A minibinder for a creatininase family protein from Amycolatopsis alkalitolerans

Target, the creatininase family protein: MLALSFAEVAERLGERDQDTVLVALGSTEKHGAHIPLGTDSYVTMEVVKRAAKAADVLYSPLVPFGYSPHHMGRHLEGAGTITLRAETYRRVMSDIAHSLIFHGFKRIIFVSHHGSNTKPICSGAPSGGACCISRCSWRSSA

Starting binder, 69 residues: PFEELPVRDNQPPPSLPPLVQRIFRDIVRFAGGEDDPDWPYRVAGVRVARDPEDDYSIYLIELVLPPRQ

Co-folded model of the target and the binder:
């Protein structure tokens, strides 16, 4: 999607069956000493890119930061790890999904390698139905 | 809220729309190292949140690196 103009995206959305988008959810987190911080992001992005091309659907830019608190460690043990708080990550995912829905995407497919990202995305079924990224209460009610 | 759909034998849950099933199969194919055998990931789960009033669906496809056995 980053290589496309707004007019090119709008043209794609006007085509039949072209309202689907893949969103690669990565992370920047410590692994072994010889493993890059972005390993999960590279895997996720490559899989998403290949799958989107094979199915002729759009894919979004990589989301390179996730919920990685367990990888922070103590001083220098997790050097370079970047984590978002669970609530912050959930709000970012909600904003991404709702932005895409606002412009006419009907199927938003998040692909995540990092299992810790799942809870912030899917959590928050509190009494009253707040905090779920699947709900868009600020969308047009018309 | 998200509904968890069981994933069996790396097959797409049959309740998924045909395009999403195709994307699932392509993800399994590419994550399973067909073109890069150093990345043998599997689909561990699929979760879906549907909004029947606004006709949109949000899916989460979760990849995992299999544990060493």
């Amino acid at each position: 999607m980053l290589a496309l103009s707004f007019a090119e995206v709008a043209e794609r959305l006007g085509e039949r069956d072209q309202d689907t988008v893949l969103v690669a959810l990565g992370s920047t987190e410590k692994h072994g000493a010889h493993i890059p911080l972005g390993t999960d992001s590279y895997v996720t992005m490559e899989v998403v890119k290949r799958a989107a091309k094979a199915a002729d659907v759009l894919y979004s830019p990589l989301v390179p930061f996730g919920y990685s608190p367990h990888h922070m460690g103590r001083h220098l043990e997790g050097a370079g790890t970047i984590t978002l708080r669970a609530e912050t990550y959930r709000r970012v995912m909600s904003d991404i999904a709702h932005s895409l829905i606002f412009h006419g995407f009907k199927r938003i497919i998040f692909v995540s390698h990092h299992g810790s990202n799942t809870k912030p995305i899917c959590s928050g079924a509190p009494s009253g139905g707040a905090c779920c990224i699947s709900r868009c209460s600020w969308r047009s009610s018309a | 809220p998200f509904e968890e759909l069981p994933v069996r034998d790396n097959q797409p849950p049959p309740s998924l729309p045909p395009l999403v099933q195709r994307i699932f199969r392509d993800i399994v194919r590419f994550a399973g190292g067909e073109d890069d055998p150093d990345w043998p990931y599997r689909v561990a789960g699929v979760r879906v949140a549907r909004d029947p009033e606004d006709d949109y669906s949000i899916y989460l496809i979760e990849l995992v690196l299999p544990p060493r056995q």

The site combined an exposed strand edge with a neighbouring helical face. The binder's second strand paired through backbone hydrogen bonds with target Ile108, Phe110 and Ser112, while its helix covered a largely nonpolar surface including target Leu22, Val47, Ala51 and Ala54. All structures and binding outcomes here were computed, not measured. Below, target residues are labelled as such, and all others belong to the binder.

The first mutant, Leu60 to Asp, Glu62 to Arg and Leu65 to Phe, showed poorer predicted binding than the start. Leu60 had rested against target Phe110, Thr118 and Ile121, whereas Asp offered only a hydrogen bond to target Ser112. Arg62 lost the hydrogen bond to target Thr118, and Phe65 found no stable partner. A charge in the nonpolar patch was a plausible cause, though not an isolated one.

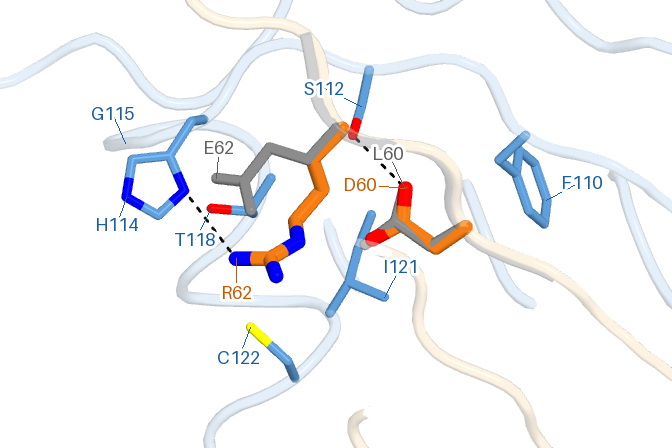
Leu60 to Asp and Glu62 to Arg near target Phe110, Ser112 and Thr118, with old side chains gray, new ones orange and target residues blue. Here and below, any dashes link polar atoms that lie close in one sampled model; only those that persist from model to model count as bonds in the text.

Taken as a set, Pro17 to Ser, Ile23 to Met and Phe30 to Trp were predicted to loosen binding. Ser17 only grazed target Arg107, Met23 traded target Leu22 and Ala55 for target Thr20, Val57 and Ile109, and Trp30 lost target Ala54. Val20 also left target Ile109, suggesting a less snug helix.

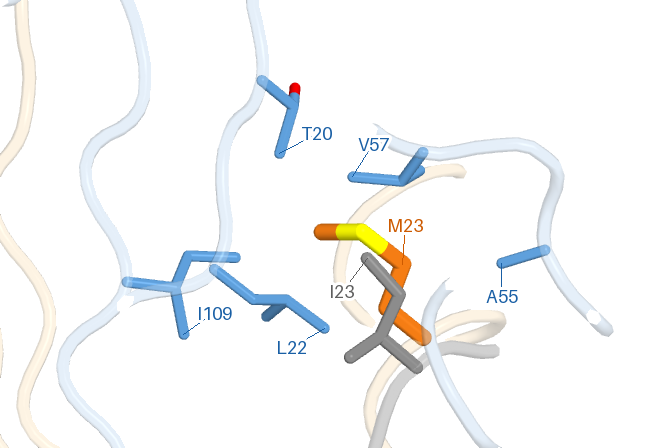
Ile23 to Met among target Thr20, Leu22, Val57 and Ile109.

For Phe30 to Leu, Ala49 to Ile and Leu65 to Lys, the computed outcome was essentially no change. Leu30 retained target Arg50 and Ala51, so a smaller hydrophobic residue apparently sufficed. Position 49 moved from target Ser134 to target Cys131, and Lys65 made no lasting contact.

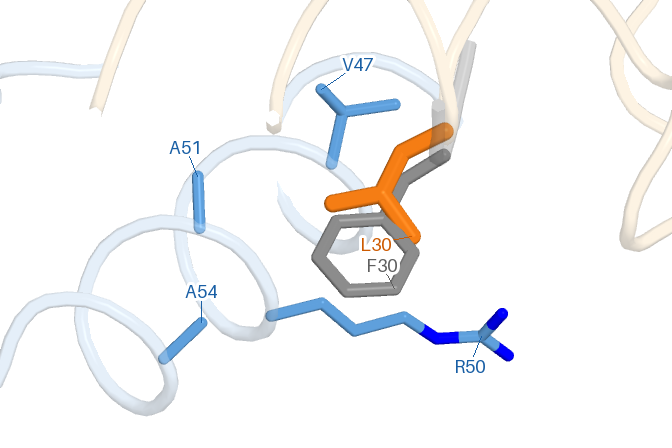
Phe30 to Leu beside target Arg50, Ala51 and Ala54.

With Asp26 changed to His, the modelled binder held the target about as before. Asp had touched target Ala51, and the ring also reached target Ala54 and Ala55. Ile23 meanwhile switched from target Ala55 to target Val57, so coverage may mostly have been redistributed.

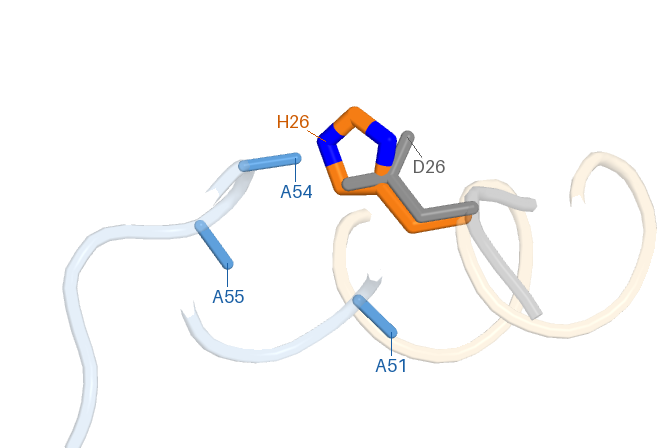
Asp26 to His beside target Ala51, Ala54 and Ala55.

Pro17 to Leu, Arg47 to Phe and Leu60 to Ala together were a predicted setback. Leu17 still met target Arg107, but Phe47 gave up target Thr118 and Cys122, Ala60 scarcely reached target Phe110, and the binder shifted. This again suggested a need for nonpolar bulk at position 60, although losing Arg47 could have contributed.

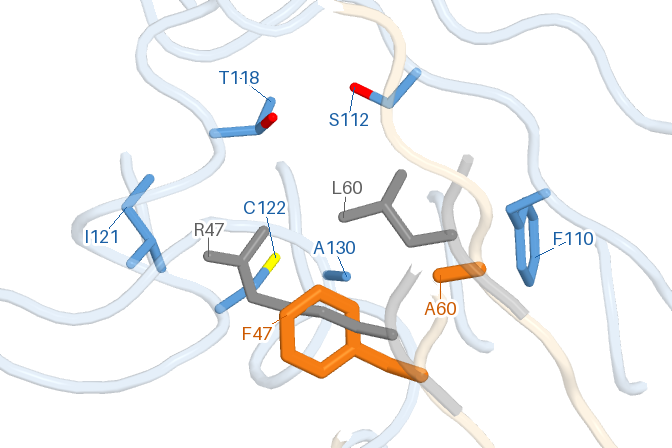
Leu60 to Ala and Arg47 to Phe near target Phe110, Thr118, Ile121 and Cys122.

The Ala49 to Phe mutant showed about the same predicted binding. Alanine had touched target Ser134, while the ring found no consistent resting place, presumably leaving its extra surface unused.

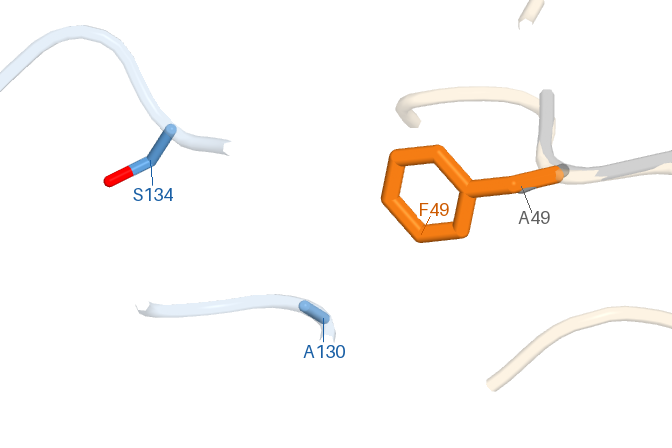
Ala49 to Phe near target Ala130 and Ser134.

Taken alone, Asp26 to Glu was expected to leave binding about level with the running best, still the starting design. The longer acid added target Ala54 as Ile23 lost target Ala55, perhaps an even exchange.

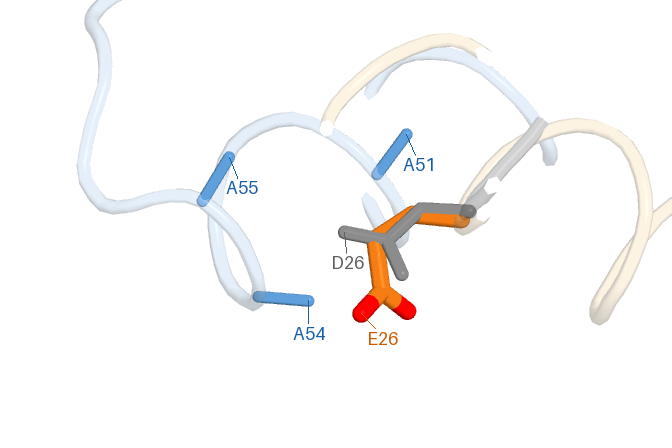
Asp26 to Glu beside target Ala51, Ala54 and Ala55.

The predicted outcome of Pro1 to Ser, Phe2 to Leu and Leu63 to Val was an improvement, and this mutant became the running best. Ser1 had no regular partner, and Leu2 merely brushed target Arg139 where Phe had covered target Cys122 and Ile133. Val63 lost target Val111 but added a backbone hydrogen bond with target His114. The binder repositioned, and Glu62 lost its hydrogen bond to target Thr118. Valine's preference for strands may have helped extend the pairing, but no single change could be credited.

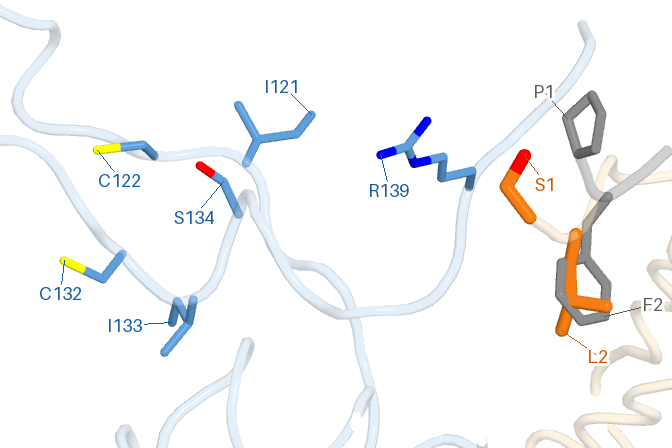
Phe2 to Leu and Pro1 to Ser near target Cys122, Ile133, Ser134 and Arg139.

With Asp26 changed to His on this new background, the binder was predicted to hold more loosely. His again spanned target Ala51, Ala54 and Ala55, but now the binder shifted, Arg22 lost its hydrogen bond to the backbone of target Ala54, and Val20 left target Arg107. Disturbance of neighbouring contacts may have outweighed the ring's reach.

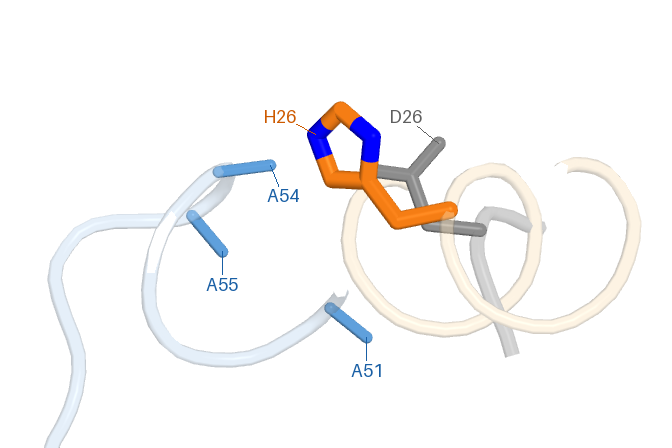
Asp26 to His against target Ala51, Ala54 and Ala55.

Glu3 to Tyr, Phe30 to Ile and Glu62 to Ile were likely a wash, by prediction. Tyr3 made no stable contact, Ile30 kept target Val47, Arg50 and Ala51, and Ile62 lay against target His114 and Gly115. In the shifted complex, a new salt bridge from Asp36 to target Arg50 may have offset the loss of Val63's bond with target His114.

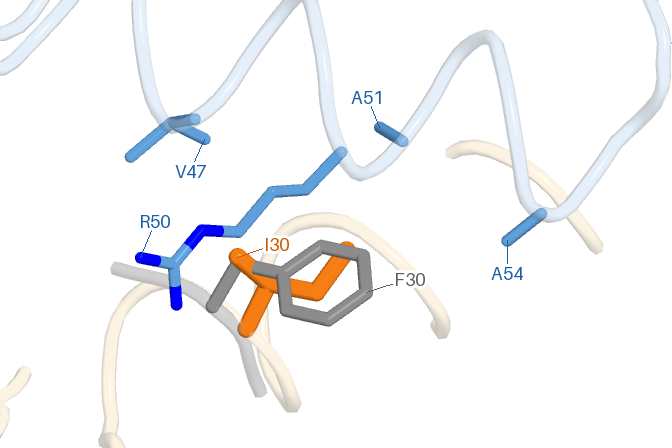
Phe30 to Ile beside target Val47, Arg50 and Ala51.

The mutant with Leu2 to Glu, Leu5 to His and Glu62 to Tyr showed far poorer predicted binding. Glu2 hydrogen-bonded to the backbone of target Cys131, His5 remained unengaged, and position 62 exchanged target His114 and Trp138 for target Ser112 and Thr118. The binder moved and even gained salt bridges, so the contacts did not explain so large a loss.

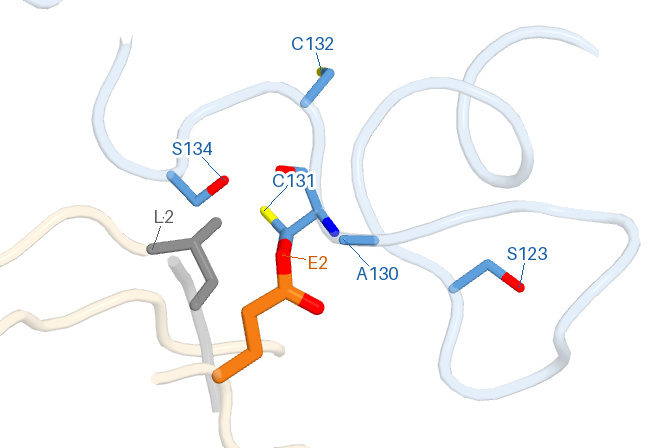
Leu2 to Glu near target Ala130 and Cys131, with the old binder laid onto the new pose.

Taken alone, Ala49 to Phe was now predicted to tighten binding, and it joined the running best. Alanine had touched target Trp138, whereas the ring settled onto target Thr118 and Cys122. As the binder shifted, Leu2 also reached target Cys122 and Asp36 formed a salt bridge with target Arg50. The same change had been neutral in the starting design, so the intervening changes probably let the ring reach a surface it could bury.

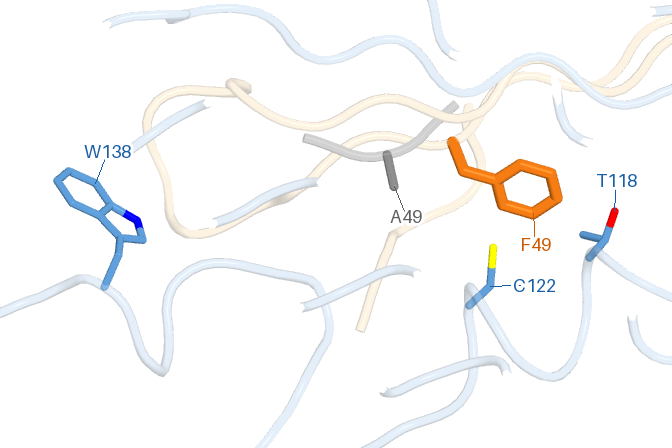
Ala49 to Phe near target Thr118, Cys122 and Trp138.

The computed outcome of Asp26 to His on this running best was no appreciable change. The ring covered the same target alanines and Arg22 again lost its hydrogen bond, but Ser57 gained backbone pairing with target Lys106 and Tyr56 met target Ile101, possibly compensating.

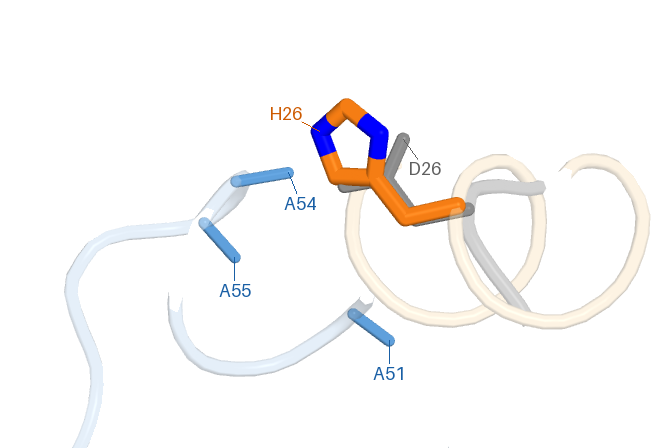
Asp26 to His alongside target Ala51, Ala54 and Ala55.

With Ser1 to Tyr, Val20 to Ala and Glu62 to Leu in place, modelled binding was much weaker. Tyr1 made only glancing contacts, Ala20 nearly lost target Ile109, and Leu62 touched target Thr118 without Glu's hydrogen bond. Phe49 also left that threonine. Poorer packing at positions 20 and 49 may have mattered, since an earlier mutant had improved despite losing the same hydrogen bond.

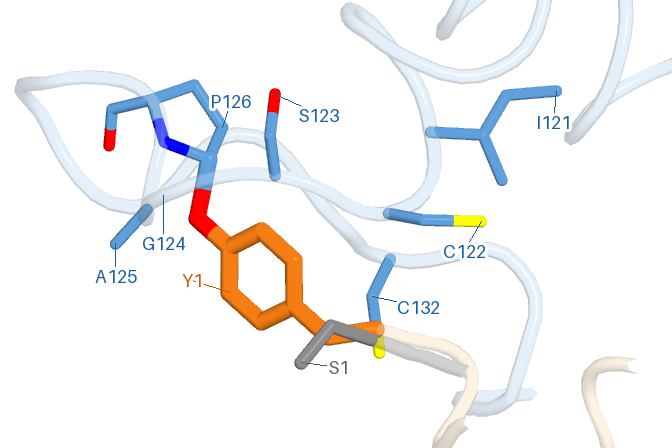
Ser1 to Tyr near target Ile121, Cys122 and Cys132.

Ile23 to Val, Asp51 to Leu and Val63 to Leu were a predicted wash. Val23 retained target Leu22 and Ile109, position 51 moved from target Ser134 to target Ile133, and Leu63 kept the backbone bond with target Ser112. Valine thus seemed dispensable at position 63 in this combination.

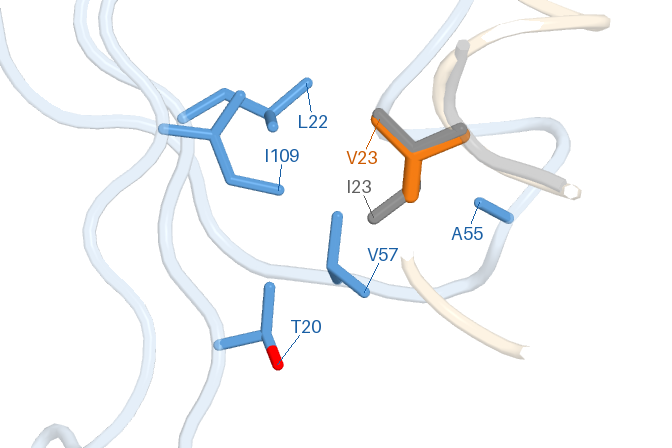
Ile23 to Val among target Leu22, Val57 and Ile109.

The mutant with Leu19 to Asp, Tyr41 to Thr and Ile58 to Met showed poorer predicted binding. Asp19 left target Thr20 for a salt bridge with target Arg107, Thr41 lost target Val43, and Met58 exchanged target Ile101 and Phe110 for target Ala97 and Ile108. The charge pair apparently could not repay the disrupted nonpolar contacts.

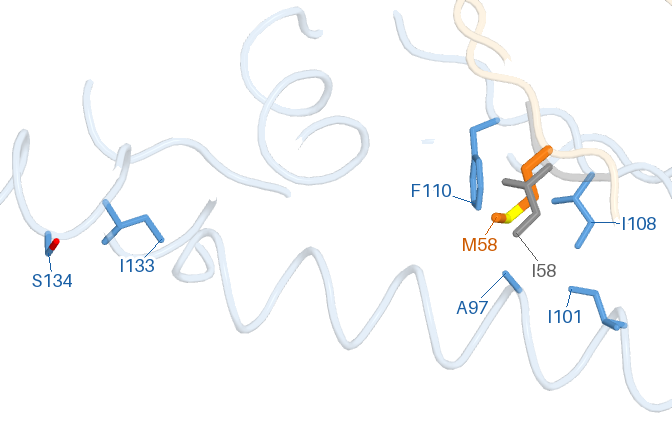
Ile58 to Met among target Ala97, Ile101, Ile108 and Phe110.

The best design overall carried Pro1 to Ser, Phe2 to Leu, Ala49 to Phe and Leu63 to Val. Its predicted binding was far better than the start's, and its interface was modelled with confidence.

Final binder: SLEELPVRDNQPPPSLPPLVQRIFRDIVRFAGGEDDPDWPYRVAGVRVFRDPEDDYSIYLIEVVLPPRQ

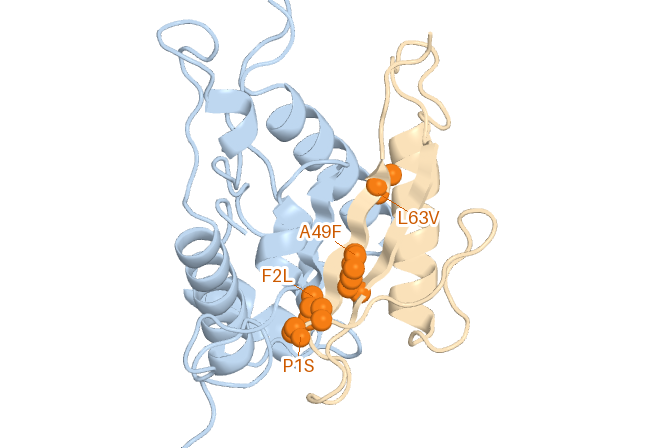
The whole final complex, with the target pale blue, the binder pale orange and side chains that differ from the start as orange spheres.

The predictions favored a strand, Ser57 to Val63, paired with target Ile108, Phe110 and Ser112 and bearing substantial hydrophobic side chains at positions 58 to 61. They also favored Phe49 over target Thr118 and Cys122, but only once the changes at positions 1, 2 and 63 were present. On the helix they favored Leu19, Val20, Ile or Val at 23, and Phe, Leu or Ile at 30, with Trp39 and Tyr41 covering target Val43 nearby. Polar contacts from Arg22, Asp36 and Glu62 completed the interface, and enlarging Asp26 brought no benefit. On the less certain evidence of combined changes, the things to avoid were shrinking or charging Leu60, trimming Val20 or Tyr41, putting methionine at 23 or 58, and trading nonpolar contact for a salt bridge.